Client: How does a binder grip a surface where greasy side chains lie among charged and polar ones? My target is the NIF system FeS cluster assembly NifU N-terminal domain-containing protein from Pediococcus stilesii.

Target: MLESYTHQVELRNVECGDSFQVFALVEERQIKKISFVGEGCIISKASASMMIDSIHGTKIENIQKQVENFQNMILNKPFDENSLGDLVAFKSLNQFPTRVRCGMLPWHALIQILEEINE

Starting nanobody, numbered sequentially along the chain: QVQLVESGGGLVQAGGSLRLSCAASRRKFFFERMAWFRQAPGKEREFVAKIDTLSGSTTYGDSVKGRFTISRDNAEYLVYLQMDSLKPEDTAVYYCAADYVYSDGYGPEDFKYWGQGTQVTVSS

This is the structural model for those sequences.
């Protein structure tokens, strides 16, 4: 849990039993720090960790593009494989809705934070 | 921030059909579940239909089962409600609702994002 934060989102996936709180420090239209607290399956924890690594130190505009890229991959739409890097490992989940939800959960939290920033 | 926009409402005779559509103002992100609700004057908001956008699984309220069909277009981030065999008691404001995270709930409290509604009037 961040000691100081500007945005907080709580997410639950009843099918996986995942329950996360996400805390983000947003300054100057950048996510300076982000952390996840709670319980989750191995898929959602791995996705959260790799998502944070993927967006660390980037501007909001680039984070938005990465989110779109990841969700396009999951939806079997054209995506930039090089930009996702190791995240491409999650593509194999797209045939299993329950597993997709676990993989998408941290990204949905990021989406909600981005929606609040863009207001 | 996210705005859902319904369209396709109007006046139709009993026995007729209408197709409602719902789009998010921002089409960059998909919702894992989307739904339609309706509210007639003096009544509480009633669940009509929902769809799991990943699996395609659908659920319908008892009063519309067999007459209404919810569907989606994930490429365009759209959801539709095809309403056939319309009855005067289907007259209501129809609302699109959505949430990024899936759940099995079908109450208004289970959906975070809402449209402004579109009027459907069925005359006898």

Consultant: It has to cover the hydrophobic parts of this mostly helical site while leaving polar groups with partners or water. All structures and binding effects here are computational predictions, not measurements.

Client: Is the double mutant F29Y, Y102L likely to gain or lose affinity?

Consultant: Likely to gain, so it becomes the template, the best design so far. In CDR1, Tyr29 keeps phenylalanine's contacts with the target's Val67 and Ile111 but leaves Glu68. In CDR3, Leu102 adds the target's Val14 to Glu15 and Arg101. Either mutation could be responsible.

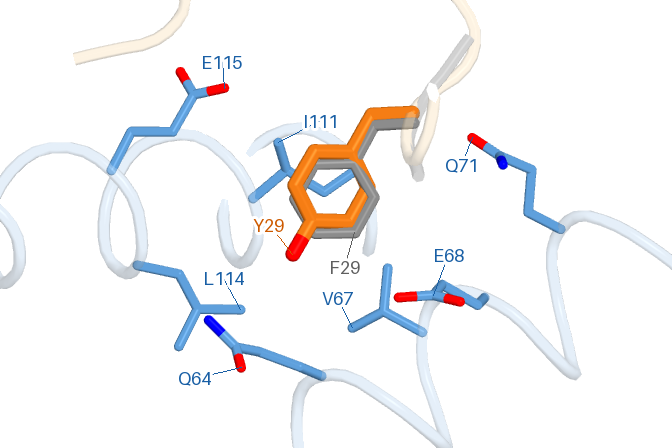
F29Y near the target's Val67, Glu68 and Ile111, with the old side chain gray, the new orange and target residues blue. Here and below, any dashes link polar atoms that lie close in one sampled model; some don't hold up in repeat predictions, and the text doesn't count them.

Client: True or false: the V101D mutant and the template bind about equally?

Consultant: True, as predicted, so the template stays. In CDR3, aspartate keeps valine's contact with the target's Leu11, leaves His108 and hydrogen-bonds to the Arg12 backbone. The binder's Glu32 loses its hydrogen bond to that histidine, so gains and losses may cancel.

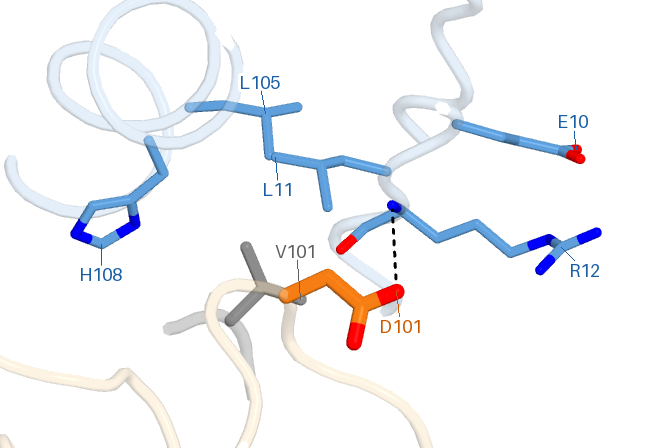
V101D with the target's Leu11, Arg12 and His108.

Client: Is L102R worth making?

Consultant: Probably not; binding is predicted to fall. Arginine forms a salt bridge with the target's Glu15, but gives up leucine's contact with Val14 and puts positive charge near Arg101. In this template, those costs may outweigh the bridge.

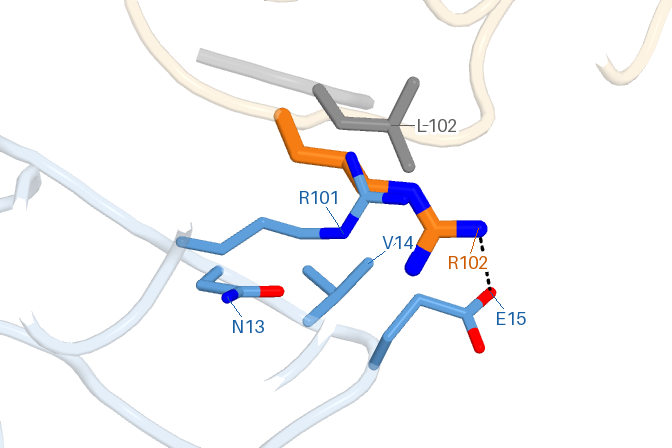
L102R with the target's Val14, Glu15 and Arg101.

Client: Tell me plainly whether F30I helps or harms binding.

Consultant: It is predicted to help, and joins the template. Like phenylalanine, this CDR1 isoleucine rests against the target's Gln71 and Leu75, with a backbone hydrogen bond to Gln71. Its backbone now bonds to His108 too. The smaller side chain may let the loop settle better.

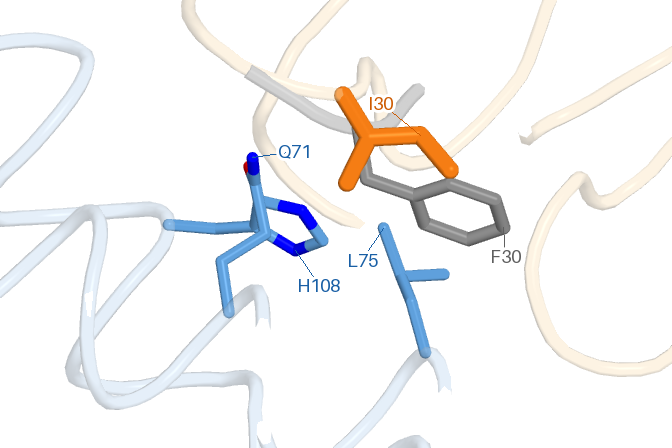
F30I with the target's Gln71, Leu75 and His108.

Client: Is the V101M mutant stronger or weaker than the template?

Consultant: Weaker, by prediction. Methionine retains valine's contact with the target's Leu11 and reaches Glu10, while the binder's Tyr113 loses a hydrogen bond to the target's Gln112. Since valine and aspartate are both short, length may be the problem.

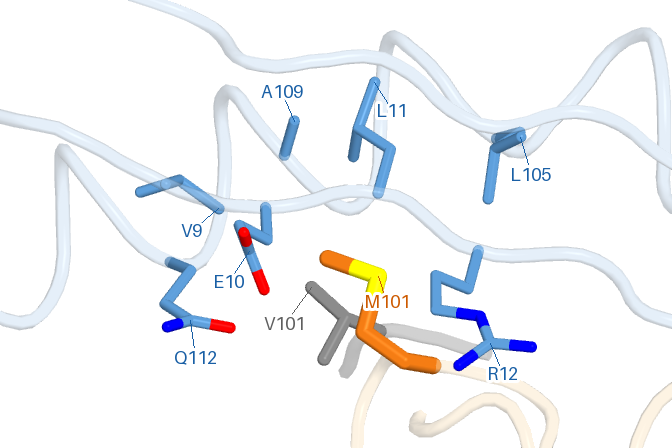
V101M with the target's Glu10, Leu11 and Gln112.

Client: Would Y100L gain or lose affinity?

Consultant: A gain is expected, and the template takes it. This CDR3 tyrosine touches the target's Ile111 and hydrogen-bonds to Glu115. Leucine nestles against His108 and Ile111, preserving a backbone bond to His108. The target's Glu115 now bonds to the binder's Tyr29 and Val2 backbone instead, so removing the ring may make room for those partners.

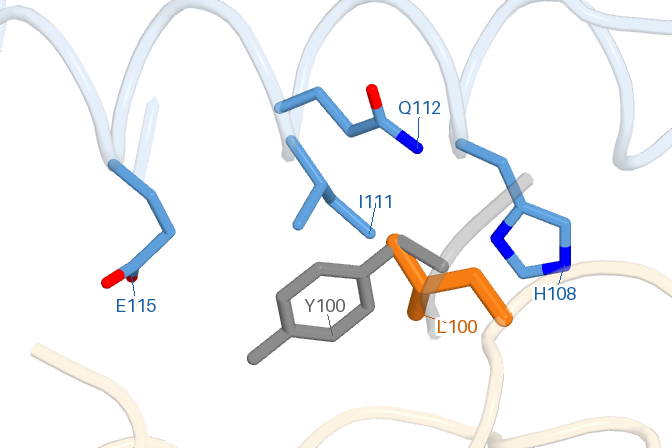
Y100L with the target's His108, Ile111 and Glu115.

Client: Suppose I claim Y29I binds about as well as the template.

Consultant: The prediction says otherwise: it binds worse. Tyrosine spans the target's Val67, Ile111 and Glu115, hydrogen-bonding to the last. Isoleucine keeps only Ile111, apparently lacking both the reach and the hydroxyl.

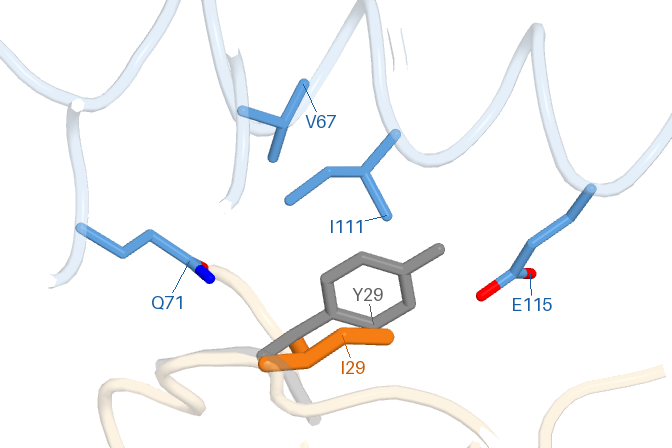
Y29I with the target's Val67, Ile111 and Glu115.

Client: What about E109G, is it worthwhile?

Consultant: Not for binding; no change is expected, so glutamate stays. Neither residue at this CDR3 position makes lasting contact with the target.

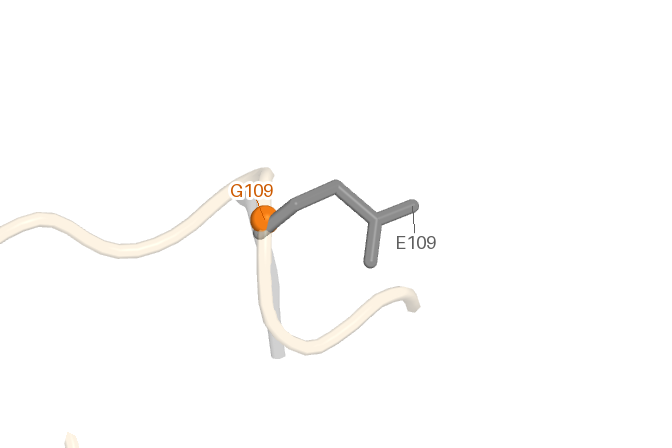
E109G, with no target residue close enough to draw.

Client: Does R33Q help or harm?

Consultant: It helps in the prediction, and enters the template. Neither arginine nor glutamine at this CDR1 position touches the target consistently, so contacts don't explain the gain. An indirect effect of charge or loop shape is possible.

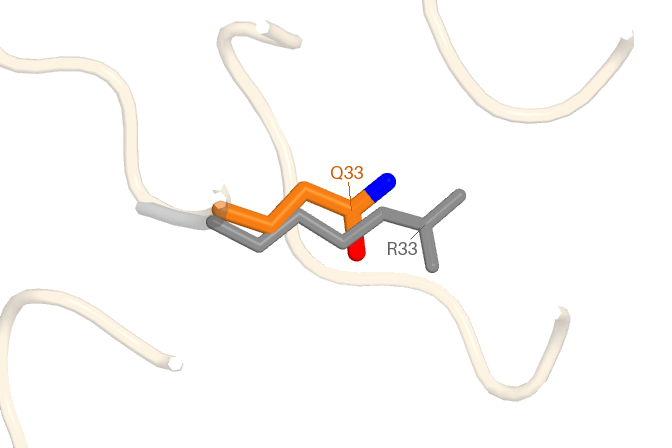
R33Q, with no target residue near enough to show.

Client: Is the D104E mutant a stronger or weaker binder?

Consultant: Neither; it is predicted to be on par, and isn't kept. This CDR3 aspartate only grazes the target's Val14, and glutamate makes no stable contact, so little seems at stake.

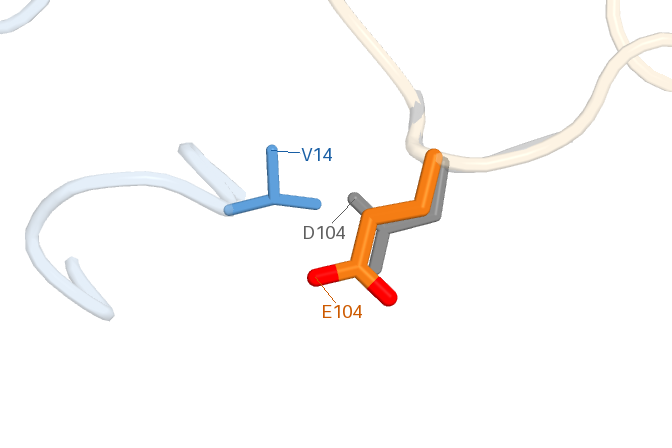
D104E beside the target's Val14.

Client: On the present template, would L102R gain or lose affinity?

Consultant: Likely neither; affinity probably holds, and leucine stays. Arginine gives up leucine's contacts with the target's Val14 and Glu15 and again lies near Arg101, now without a salt bridge. The contacts don't explain why it is tolerated this time, but it improves neither template.

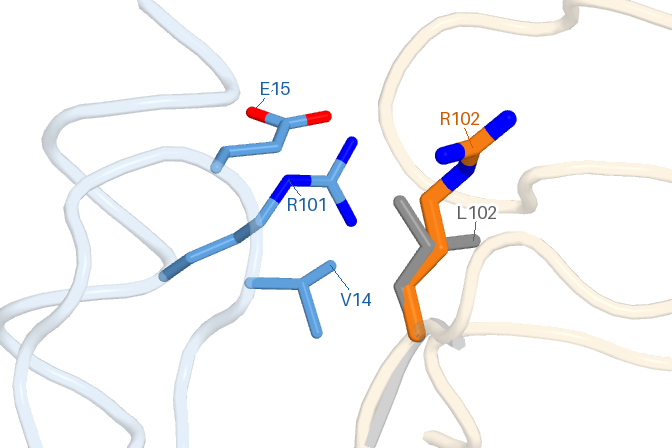
L102R alongside the target's Val14, Glu15 and Arg101.

Client: True or false: the L54F, L100V mutant roughly matches the template?

Consultant: False; it is predicted to bind far worse. In CDR2, Phe54 trades leucine's contact with the target's Arg101 for Ile74, Pro97, Val100 and Met104. The binder's Val100 keeps touching the target's His108 but loses the backbone bond to it, and exchanges Ile111 for Leu11. The binder's Val2 and Tyr29 also lose their bonds to the target's Glu115. Those losses may outweigh the new hydrophobic contacts, though neither mutation can be blamed individually.

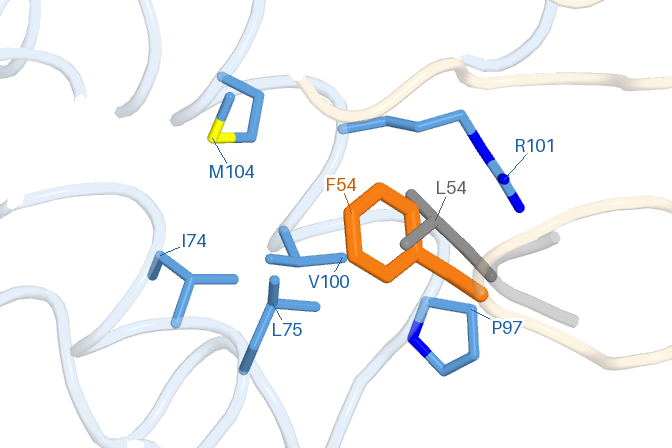
L54F with the target's Ile74, Pro97, Val100, Arg101 and Met104.

Client: I'm considering E32L. Worth it?

Consultant: Probably not; weaker binding is expected. This CDR1 glutamate forms a salt bridge with the target's Arg101 and a hydrogen bond with His108. Leucine touches both but can make neither bond, which probably explains the drop.

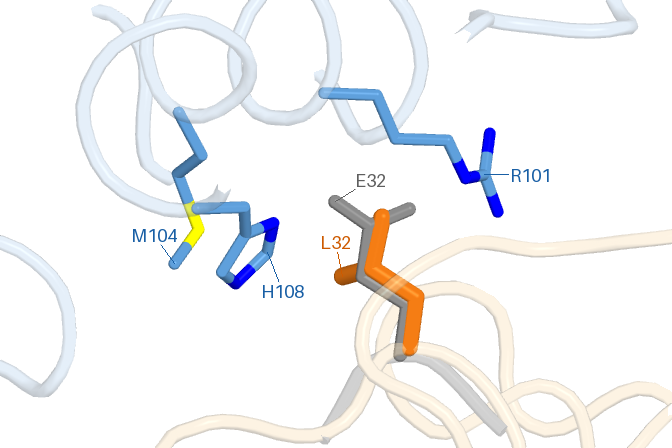
E32L with the target's Arg101 and His108.

Client: Plainly, is S55G a help or a harm?

Consultant: Neither, really, in the prediction, so serine remains. In CDR2 it leans on the target's Pro97, whereas glycine just brushes Pro97 and Arg101. That contact seems to contribute little.

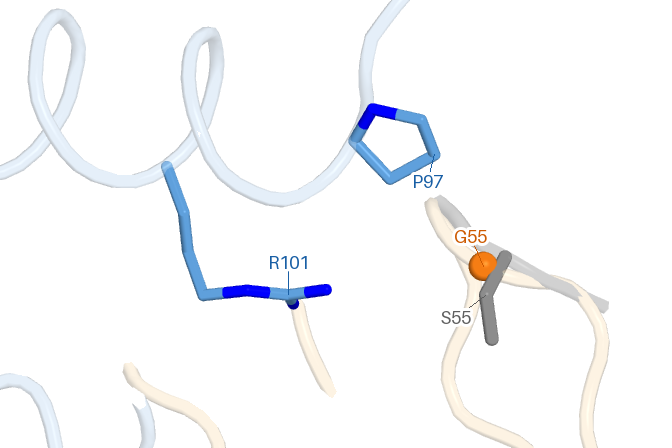
S55G with the target's Pro97 and Arg101.

Client: Does Y29Q make a stronger or weaker binder?

Consultant: Much weaker, as modelled. Tyrosine lies against the target's Val67, Gln71, Ile111 and Glu115. Glutamine only skims the last three and loses the hydrogen bond to Glu115. Taken with isoleucine, this suggests that neither a polar tip nor a small hydrophobe replaces the tyrosine ring.

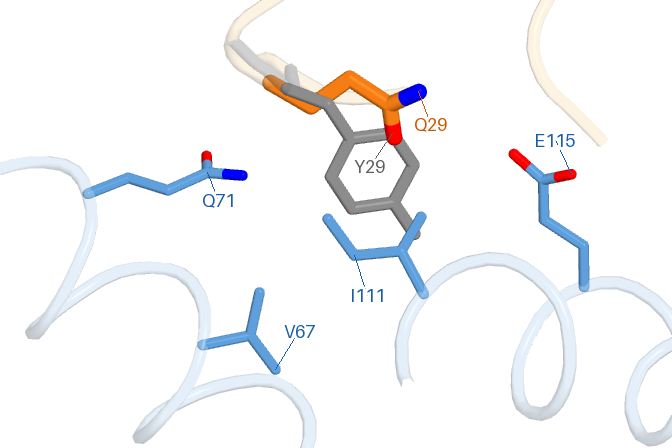
Y29Q with the target's Val67, Gln71, Ile111 and Glu115.

Client: Which design comes out best overall?

Consultant: The template carrying F29Y, F30I, R33Q, Y100L and Y102L. It is predicted to bind far better than the start, with a confidently modelled interface.

Final sequence: QVQLVESGGGLVQAGGSLRLSCAASRRKYIFEQMAWFRQAPGKEREFVAKIDTLSGSTTYGDSVKGRFTISRDNAEYLVYLQMDSLKPEDTAVYYCAADLVLSDGYGPEDFKYWGQGTQVTVSS

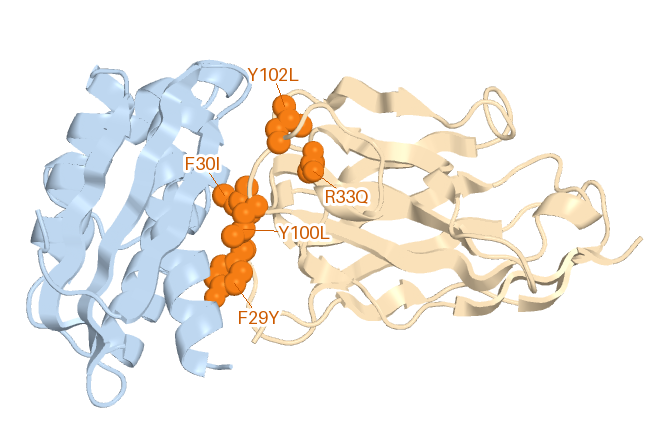
The final complex, target pale blue and binder pale orange, with side chains that differ from the start as orange spheres.

Client: So what does this target want from a binder?

Consultant: The predictions favor tyrosine at binder position 29, covering the target's Val67 and Ile111 and bonding to Glu115. They favor aliphatic side chains over rings at two positions: the binder's Ile30 against the target's Gln71 and Leu75, and its Leu100 against the target's His108 and Ile111. Position 32 suits glutamate, paired with the target's Arg101 and His108. Position 101 suits a short side chain by the target's Leu11, and leucine serves at 102 by its Val14. Glutamine is preferred to arginine at 33, for unclear reasons.

They argue against isoleucine or glutamine at 29, leucine at 32, methionine at 101, and L54F combined with L100V. Arginine at 102, close to the target's own Arg101, is at best neutral.